Side-chain preferences of a nanobody against LexA repressor

An arginine in a strand of the LexA repressor from Acidobacteriota is the most distinctive residue of the site examined here. The nanobody's CDR3 loop both rests against it and hydrogen-bonds to it through the backbone, while CDR1 and CDR2 engage other strands and loops of the target. All structures and binding outcomes described here come from computation, and none has been measured.

Target sequence: MRLNERQQSIYNKLKEILEKGAPIPTVAELGQMFGITQQAMSKNLKALEKAELIVRDPNKRRSIELVEPPPQAVRIPLLGRIAAGQPLEPVESQRYVEVPANQVPRGQVYALEVQGQSMIEDGILNGDIVIIRRQTMAFNGQTVVAVVNDEATLKRYYHEGDRIRLQPANATLSPIYASPEDAFEIRGVVYALYRRFEEANPSGHATEAEQEATD

Starting nanobody: EVQLVESGGGVVQPGGSLRLSCAASGFTVSISNMYWYRQAAGIERELIASIHFWGATFYVDSVKGRFTISRDNSENTMYLQMNSLRAEDTGLYYCAKIESSPDSLEWLRTTRLYWGQGTLVTVSS

The two are predicted to dock like this:
């Protein structure tokens, strides 16, 4: 339903009031702000309710709230596969992951598909999609995508004085170290993990060994 | 857009000193790994010094003790102080930063560098 100019102005004013943390106005106070009667303002507010832009309790004063719009979906590029502790493997076709916009951090993001077992103790499993916030710095204990001498890796990051330790979350695997003479860059920090369980549909049955390797 | 502009090169006698500057735009020097490379006539560019975002530095043996890499975060500039210069230090000096264009898998796999235009250092009598 489309708002007229008066209704749009009322909605915009409500947004301003509530964003500033000011007290929620009564219907009468809004009417006074717009130079109309309380009855006329109530009709405009009913139109806003019908448009699903506000909610209110007719039995309470100062009960107007904005309806929060549903999050827009954004498409995050899926750039490739990373074997945790292995060089990045490209994805042959352009793919995306759709996520709600309110669950995406500020800045540039991208996604990678995880292959292998090196982060299993942090709950990052083969086939997971990790959402990476692009950045060049990390705090100790964060899981990062890093490049060391032209090899990409997914590891926990630790700064140890004059070197970087890139720690697998797998006790059977050894760390990778980056020293000042290495070409080293953080390509981002893991922000989120997405795992889908439905529609895993292998057309053939994998052997038990192959199936366990993918878990 | 990333830009690197080197300056401070010139002609100097053996034993002299120069201070090179690398003015950066399009990124923040204090949170970046940055590099100095040198290219003598007829050979490939070689890494001579680096400074990492956590402050650690690296120098190749031929310049260790004579060259000092530093940065001024308020001016977004990296420096190379070169002392006790020798004839073999003659060459074109570049500052560099690892490429950060996110549009393809290549940037995720590689440590390919953005380069400045270079500044010439000539050590001669």
């Amino acid at each position: 339903m489309r708002l007229n100019e008066r209704q749009q102005s009322i909605y915009n004013k409500l947004k301003e009031i509530l964003e500033k943390g000011a007290p929620i106005p009564t219907v009468a106070e809004l009417g006074q702000m717009f130079g109309i009667t309380q009855q006329a303002m109530s009709k405009n507010l009913k139109a806003l309710e019908k448009a699903e832009l506000i909610v209110r309790d007719p039995n309470k004063r100062r009960s107007i709230e904005l309806v929060e719009p549903p999050p827009q979906a954004v498409r995050i590029p899926l750039l490739g596969r990373i074997a945790a502790g292995q060089p990045l493997e490209p994805v042959e076709s352009q793919r995306y992951v759709e996520v709600p916009a309110n669950q995406v951090p500020r800045g540039q993001v991208y996604a990678l598909e995880v292959q292998g077992q090196s982060m299993i103790e942090d709950g990052i499993l083969n086939g997971d999609i990790v959402i990476i916030r692009r950045q060049t710095m990390a705090f100790n204990g964060q899981t990062v995508v890093a490049v060391v001498n032209d090899e990409a890796t997914l590891k926990r990051y630790y700064h140890e004085g004059d070197r970087i330790r890139l720690q697998p979350a797998n006790a059977t695997l050894s760390p990778i170290y980056a020293s000042p003479e290495d070409a080293f860059e953080i390509r981002g920090v893991v922000y989120a993990l997405y795992r889908r369980f439905e529609e895993a549909n292998p057309s053939g049955h994998a052997t038990e060994a192959e199936q366990e390797a993918t878990d | 857009e990333v830009q690197l502009v080197e300056s401070g090169g010139g002609v100097v006698q053996p034993g002299g000193s120069l201070r090179l500057s690398c003015a950066a735009s399009g990124f923040t020097v204090s949170i970046s790994n940055m590099y100095w490379y040198r290219q003598a006539a007829g050979i490939e560019r070689e890494l001579i010094a680096s400074i990492h975002f956590w402050g650690a530095t690296f120098y190749v043996d031929s310049v260790k003790g004579r060259f000092t890499i530093s940065r001024d975060n308020s001016e977004n500039t990296m420096y190379l102080q070169m002392n006790s210069l020798r004839a073999e230090d003659t060459g074109l000096y570049y500052c560099a930063k690892i490429e950060s264009s996110p549009d393809s898998l290549e940037w995720l796999r590689t440590t390919r560098l953005y380069w400045g235009q270079g500044t010439l250092v000539t050590v001669s009598s």

Residues are numbered sequentially along each chain, without an antibody numbering scheme, which makes this target arginine Arg187. Each step is made on the best design so far and compared with it.

1. S101E, in CDR3, is predicted to be neutral. The binder's Ser101 only grazes target Arg134, whereas Glu101 hydrogen-bonds to it through the backbone. A glutamate near an arginine suggests a salt bridge, but none appears, which may be why the added charge brings no advantage. The starting design is retained.

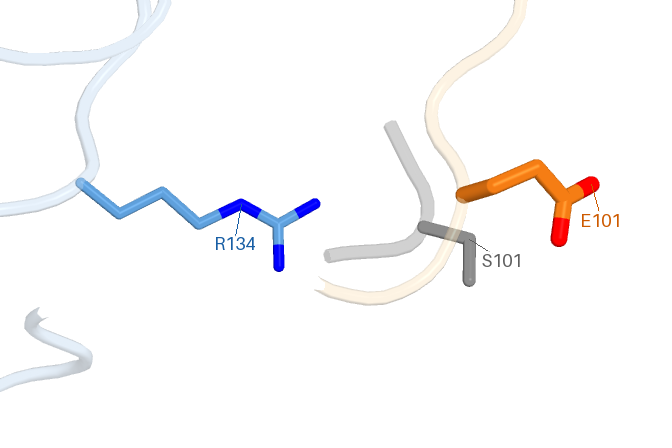
S101E beside target Arg134, with the old side chain in gray, the new one in orange and the target in blue. Each close-up shows one of several predicted models, with close polar atoms joined by dashes; the discussion ignores those that don't recur across predictions.

2. S104L, also in CDR3, is predicted to stabilize the complex. Serine has no consistent partner here, while leucine lies against target Leu79, Tyr110 and Arg134, and binder Leu108 now reaches target Leu112. Covering this largely nonpolar patch apparently outweighs the loss of backbone hydrogen bonds from binder Glu99 and Ser100, and of the contact between binder Leu105 and target Leu88. Leu104 is carried forward.

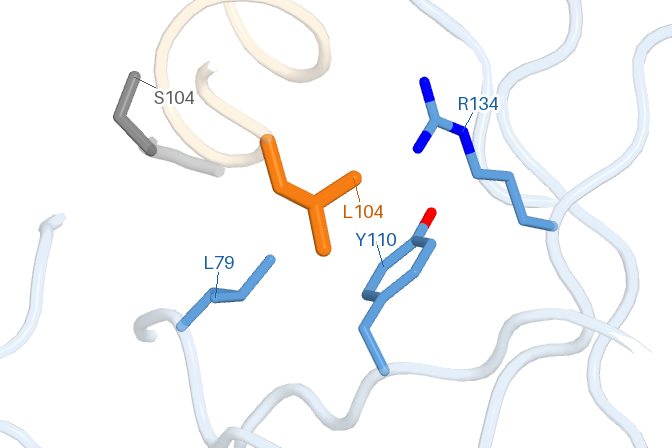
S104L with target Leu79, Tyr110 and Arg134.

3. With L108F in CDR3, the nanobody is less likely to bind, by the model. Leucine sits among target Leu88, Tyr110, Leu112 and Arg187; phenylalanine gives up Arg187 and adds Leu79, Gly80 and Pro90. Elsewhere the loop gains contacts with target Gln108 and Arg134, but binder Leu104, Leu105 and Arg109 part from target Arg134, Pro90 and Leu88, respectively. The larger ring seems to be accommodated at its neighbours' expense, and Leu108 stays.

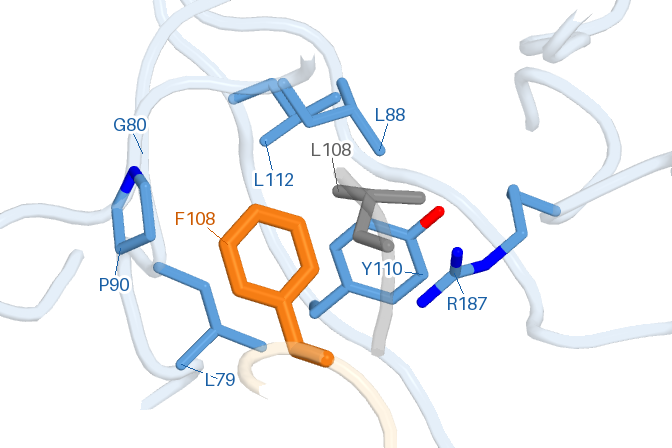
L108F, with the old binder laid onto the new pose, among target Leu79, Leu88, Pro90, Tyr110, Leu112 and Arg187.

4. R109Y, at the next CDR3 position, is predicted to be deleterious. Arginine leans on target Leu88, whereas tyrosine spreads over Leu79, Leu88, Glu89 and Pro90 and hydrogen-bonds to the Leu79 backbone. However, the nanobody shifts on the target, and binder His52 and Trp54 lose their hydrogen bonds to the backbones of target Pro180 and Gly161. A local gain in CDR3 is probably paid for in CDR2. Arg109 is kept.

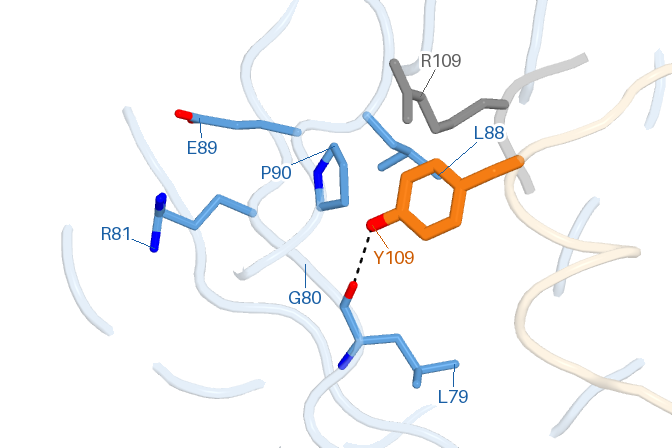
R109Y with target Leu79, Leu88, Glu89 and Pro90.

5. L104F is predicted to destabilize the complex. Phenylalanine meets the same target residues as leucine, namely Leu79, Tyr110 and Arg134, so its extra bulk finds no new partner. Meanwhile binder Leu108 loses touch with target Leu112, suggesting that the ring disturbs the adjacent CDR3 packing. The substitution is dropped.

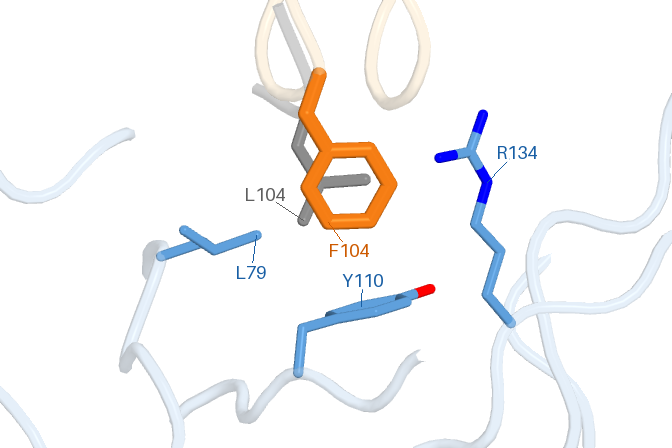
L104F beside target Leu79, Tyr110 and Arg134.

6. L104I makes the design less likely to bind, by the model. Isoleucine keeps only target Leu79 of leucine's partners, and binder Leu108 trades target Leu112 for Leu79. Since the isomers are equal in size and similarly hydrophobic, shape is the likely cause: isoleucine branches next to the backbone and holds less of its bulk outward. Leu104 remains.

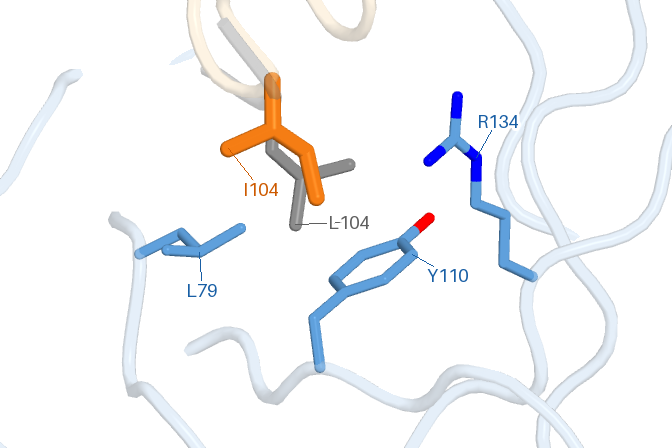
L104I near target Leu79, Tyr110 and Arg134.

7. I98V, near the start of CDR3, is predicted to leave the stability of the complex about the same. Isoleucine touches target Ala183 and Glu185, and the shorter valine retains Glu185. The contact with Ala183 thus appears to contribute little. With nothing gained, the best design so far keeps Ile98.

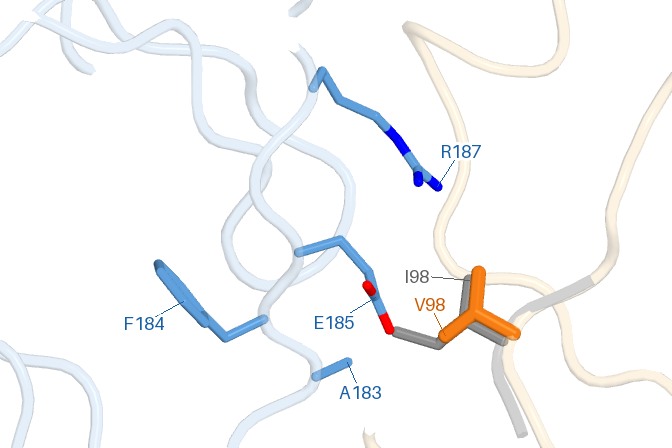
I98V with target Ala183, Phe184, Glu185 and Arg187.

8. The CDR3 substitution T110S is predicted to be beneficial. Threonine and serine make the same backbone hydrogen bond to target Arg187, so the contacts do not explain the difference. Removing a methyl group may let the loop settle more comfortably, although this is conjecture. Ser110 joins Leu104 in the best design so far.

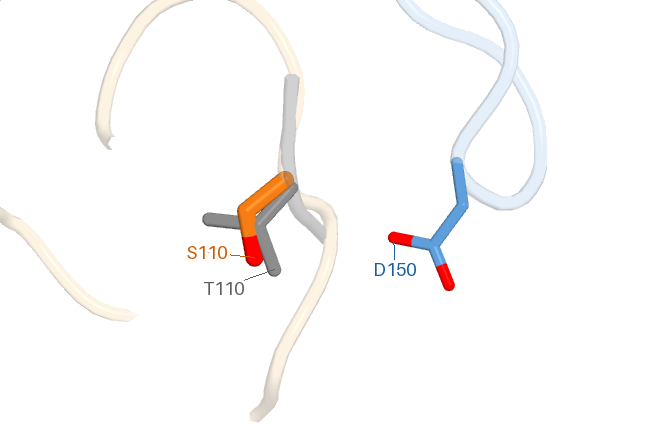
T110S shown with target Asp150.

9. F58M, in CDR2, is predicted to destabilize the complex. Phenylalanine covers Pro180 and Glu181 in a target loop; methionine keeps Pro180 but leaves Glu181 for Asp162 and Arg163. Binder Tyr35 and Ser50 also lose hydrogen bonds to the backbones of target Asp182 and Pro180, and binder His52 no longer rests on that proline. Aromatic rings stack well against proline, and a flat face here plausibly keeps the surrounding contacts aligned. Phe58 is retained.

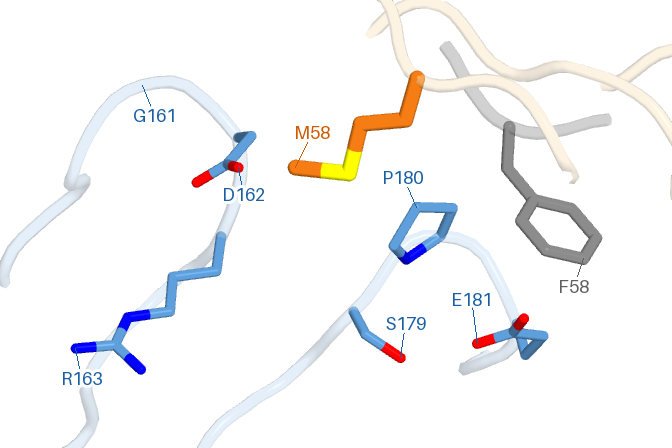
F58M among target Asp162, Arg163, Pro180 and Glu181.

10. F58Y is predicted to be neutral. Tyrosine lies over target Pro180 and Glu181 just as phenylalanine does, and its hydroxyl forms no hydrogen bond with the target. This supports the inference that the ring is the useful feature at this position. The design continues with Phe58.

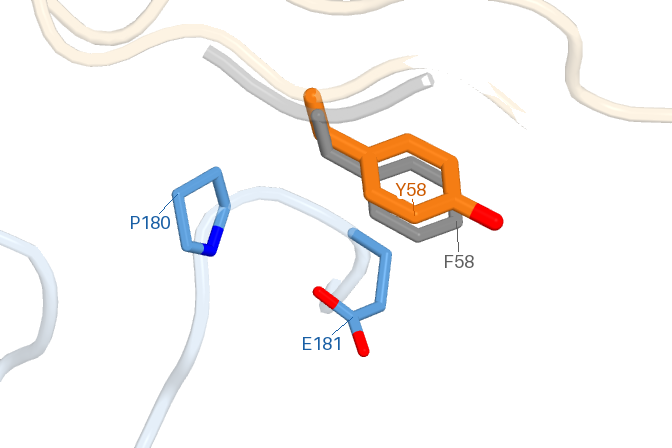
F58Y beside target Pro180 and Glu181.

11. With H52M in CDR2, the nanobody is more likely to bind, by the model. Histidine and methionine both rest against target Pro180, so no new contact accounts for the result. A flexible, nonpolar side chain may simply fit the proline's hydrocarbon ring better than a polar imidazole does. Met52 is carried forward.

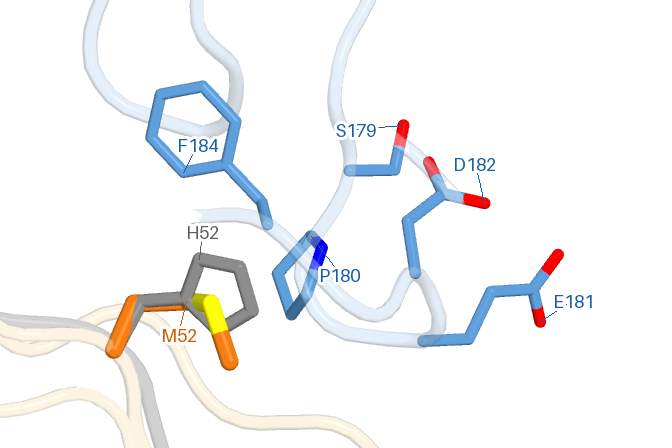
H52M with target Ser179, Pro180, Glu181, Asp182 and Phe184.

12. F58Y, now made in the presence of Met52, leaves the design about as likely to bind, by the model. Either ring again covers target Pro180 and Glu181. Binder Tyr35 gains a hydrogen bond to the backbone of target Phe184, and binder Ala56 meets target Asp162, but these additions bring no evident benefit. Phe58 stays in place.

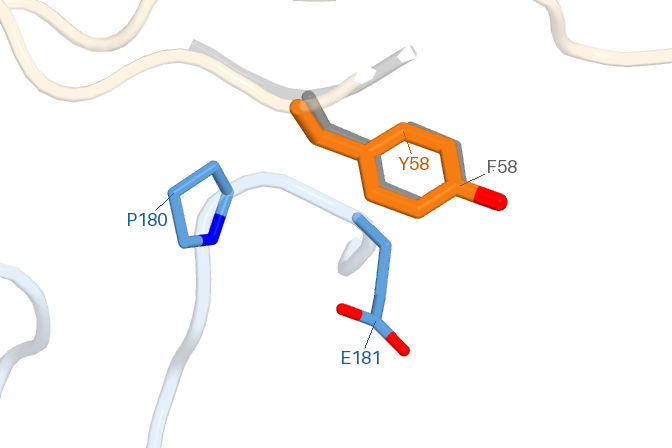
F58Y shown against target Pro180 and Glu181.

13. W107Y, in CDR3, is predicted to be deleterious. Tryptophan spans target Tyr110, Arg134 and Arg187. Tyrosine preserves the contacts with the arginines and the backbone hydrogen bond to Arg187, but no longer reaches target Tyr110. The broad indole is probably needed to cover the whole patch, and it is generally a good stacking partner for arginine. Trp107 is kept.

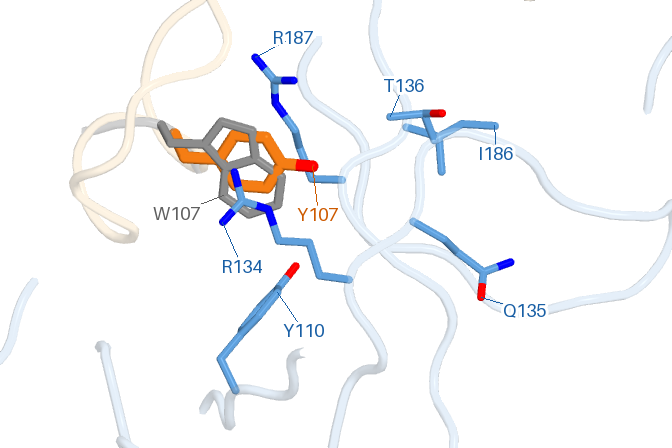
W107Y among target Tyr110, Arg134 and Arg187.

14. For T57I, in CDR2, the predicted effect is neutral. Both side chains merely brush target Pro180, so the added hydrophobic surface presumably has little to cover. A new hydrogen bond from binder Tyr35 to the backbone of target Phe184 again comes without a clear gain. Thr57 is retained.

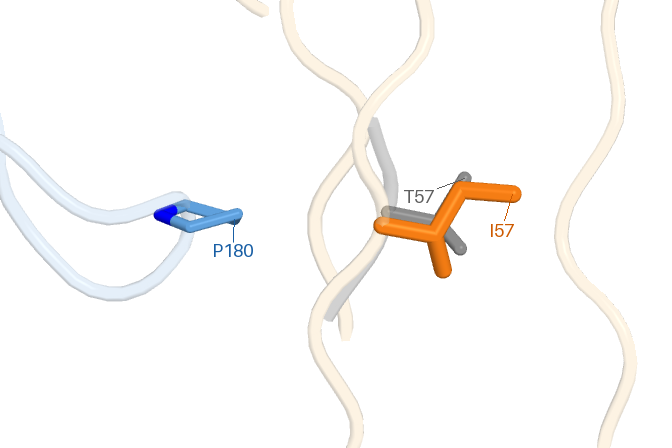
T57I near target Pro180.

15. N33L, in CDR1, is predicted to destabilize the complex severely. Asparagine hydrogen-bonds to the backbone of Phe184, in a target strand; leucine, though similar in size, can only lie against that residue. Binder Trp54 also loses target Phe184 while gaining Gly161, and binder Leu108 loses target Leu112. The large penalty may reflect a target backbone group left covered but without its polar partner, together with looser packing elsewhere. Asn33 stays.

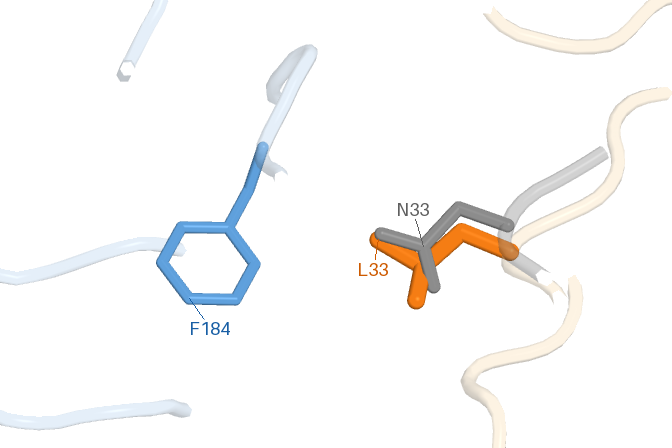
N33L beside target Phe184.

The best design overall combines S104L, T110S and H52M, and by the model it is far more likely to bind than the starting nanobody. Its interface is predicted with confidence.

Final nanobody: EVQLVESGGGVVQPGGSLRLSCAASGFTVSISNMYWYRQAAGIERELIASIMFWGATFYVDSVKGRFTISRDNSENTMYLQMNSLRAEDTGLYYCAKIESSPDLLEWLRSTRLYWGQGTLVTVSS

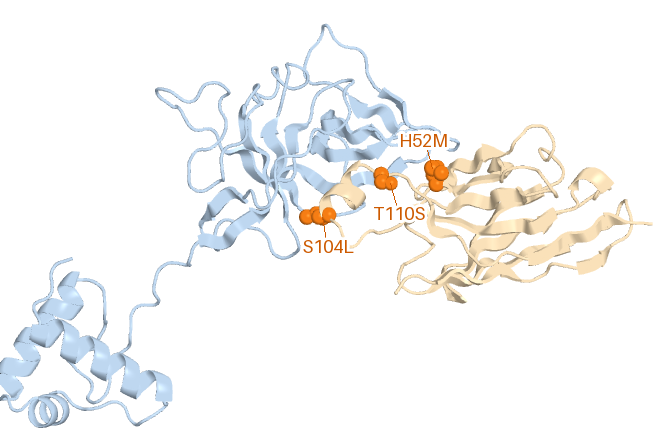
The whole final complex, with the target in pale blue, the binder in pale orange and the side chains that differ from the start as orange spheres.

Against this target, the predictions favor a CDR3 with closely fitted hydrophobic side chains. Binder Trp107 spans target Tyr110, Arg134 and Arg187, and binder Leu108 sits among target Leu79, Leu88, Tyr110 and Leu112. Position 104 prefers leucine to serine, isoleucine or phenylalanine. In the final complex it touches only target Leu79, so part of its value may lie in supporting Leu108. At binder position 110, whose backbone bonds to target Arg187, serine is favored over threonine.

Around target Pro180, the predictions favor methionine at binder position 52 and an aromatic ring, either phenylalanine or tyrosine, at 58. The nearby target backbone calls for polar partners, most clearly binder Asn33 at target Phe184. Binder Tyr35 and Ser50 also bond to this stretch, while binder Trp54 and Thr111 engage the target around Ile164 and Asp150, although none of these positions is varied here. Positions 57 and 98 tolerate the substitutions tried.

The predictions argue most strongly against exchanging the hydrogen bond of Asn33 for nonpolar contact. They also disfavor a smaller ring at 107, loss of the ring at 58, and the aromatic residues tried at 104, 108 and 109, where a side chain can keep or even extend its own contacts while the rest of the interface loses others.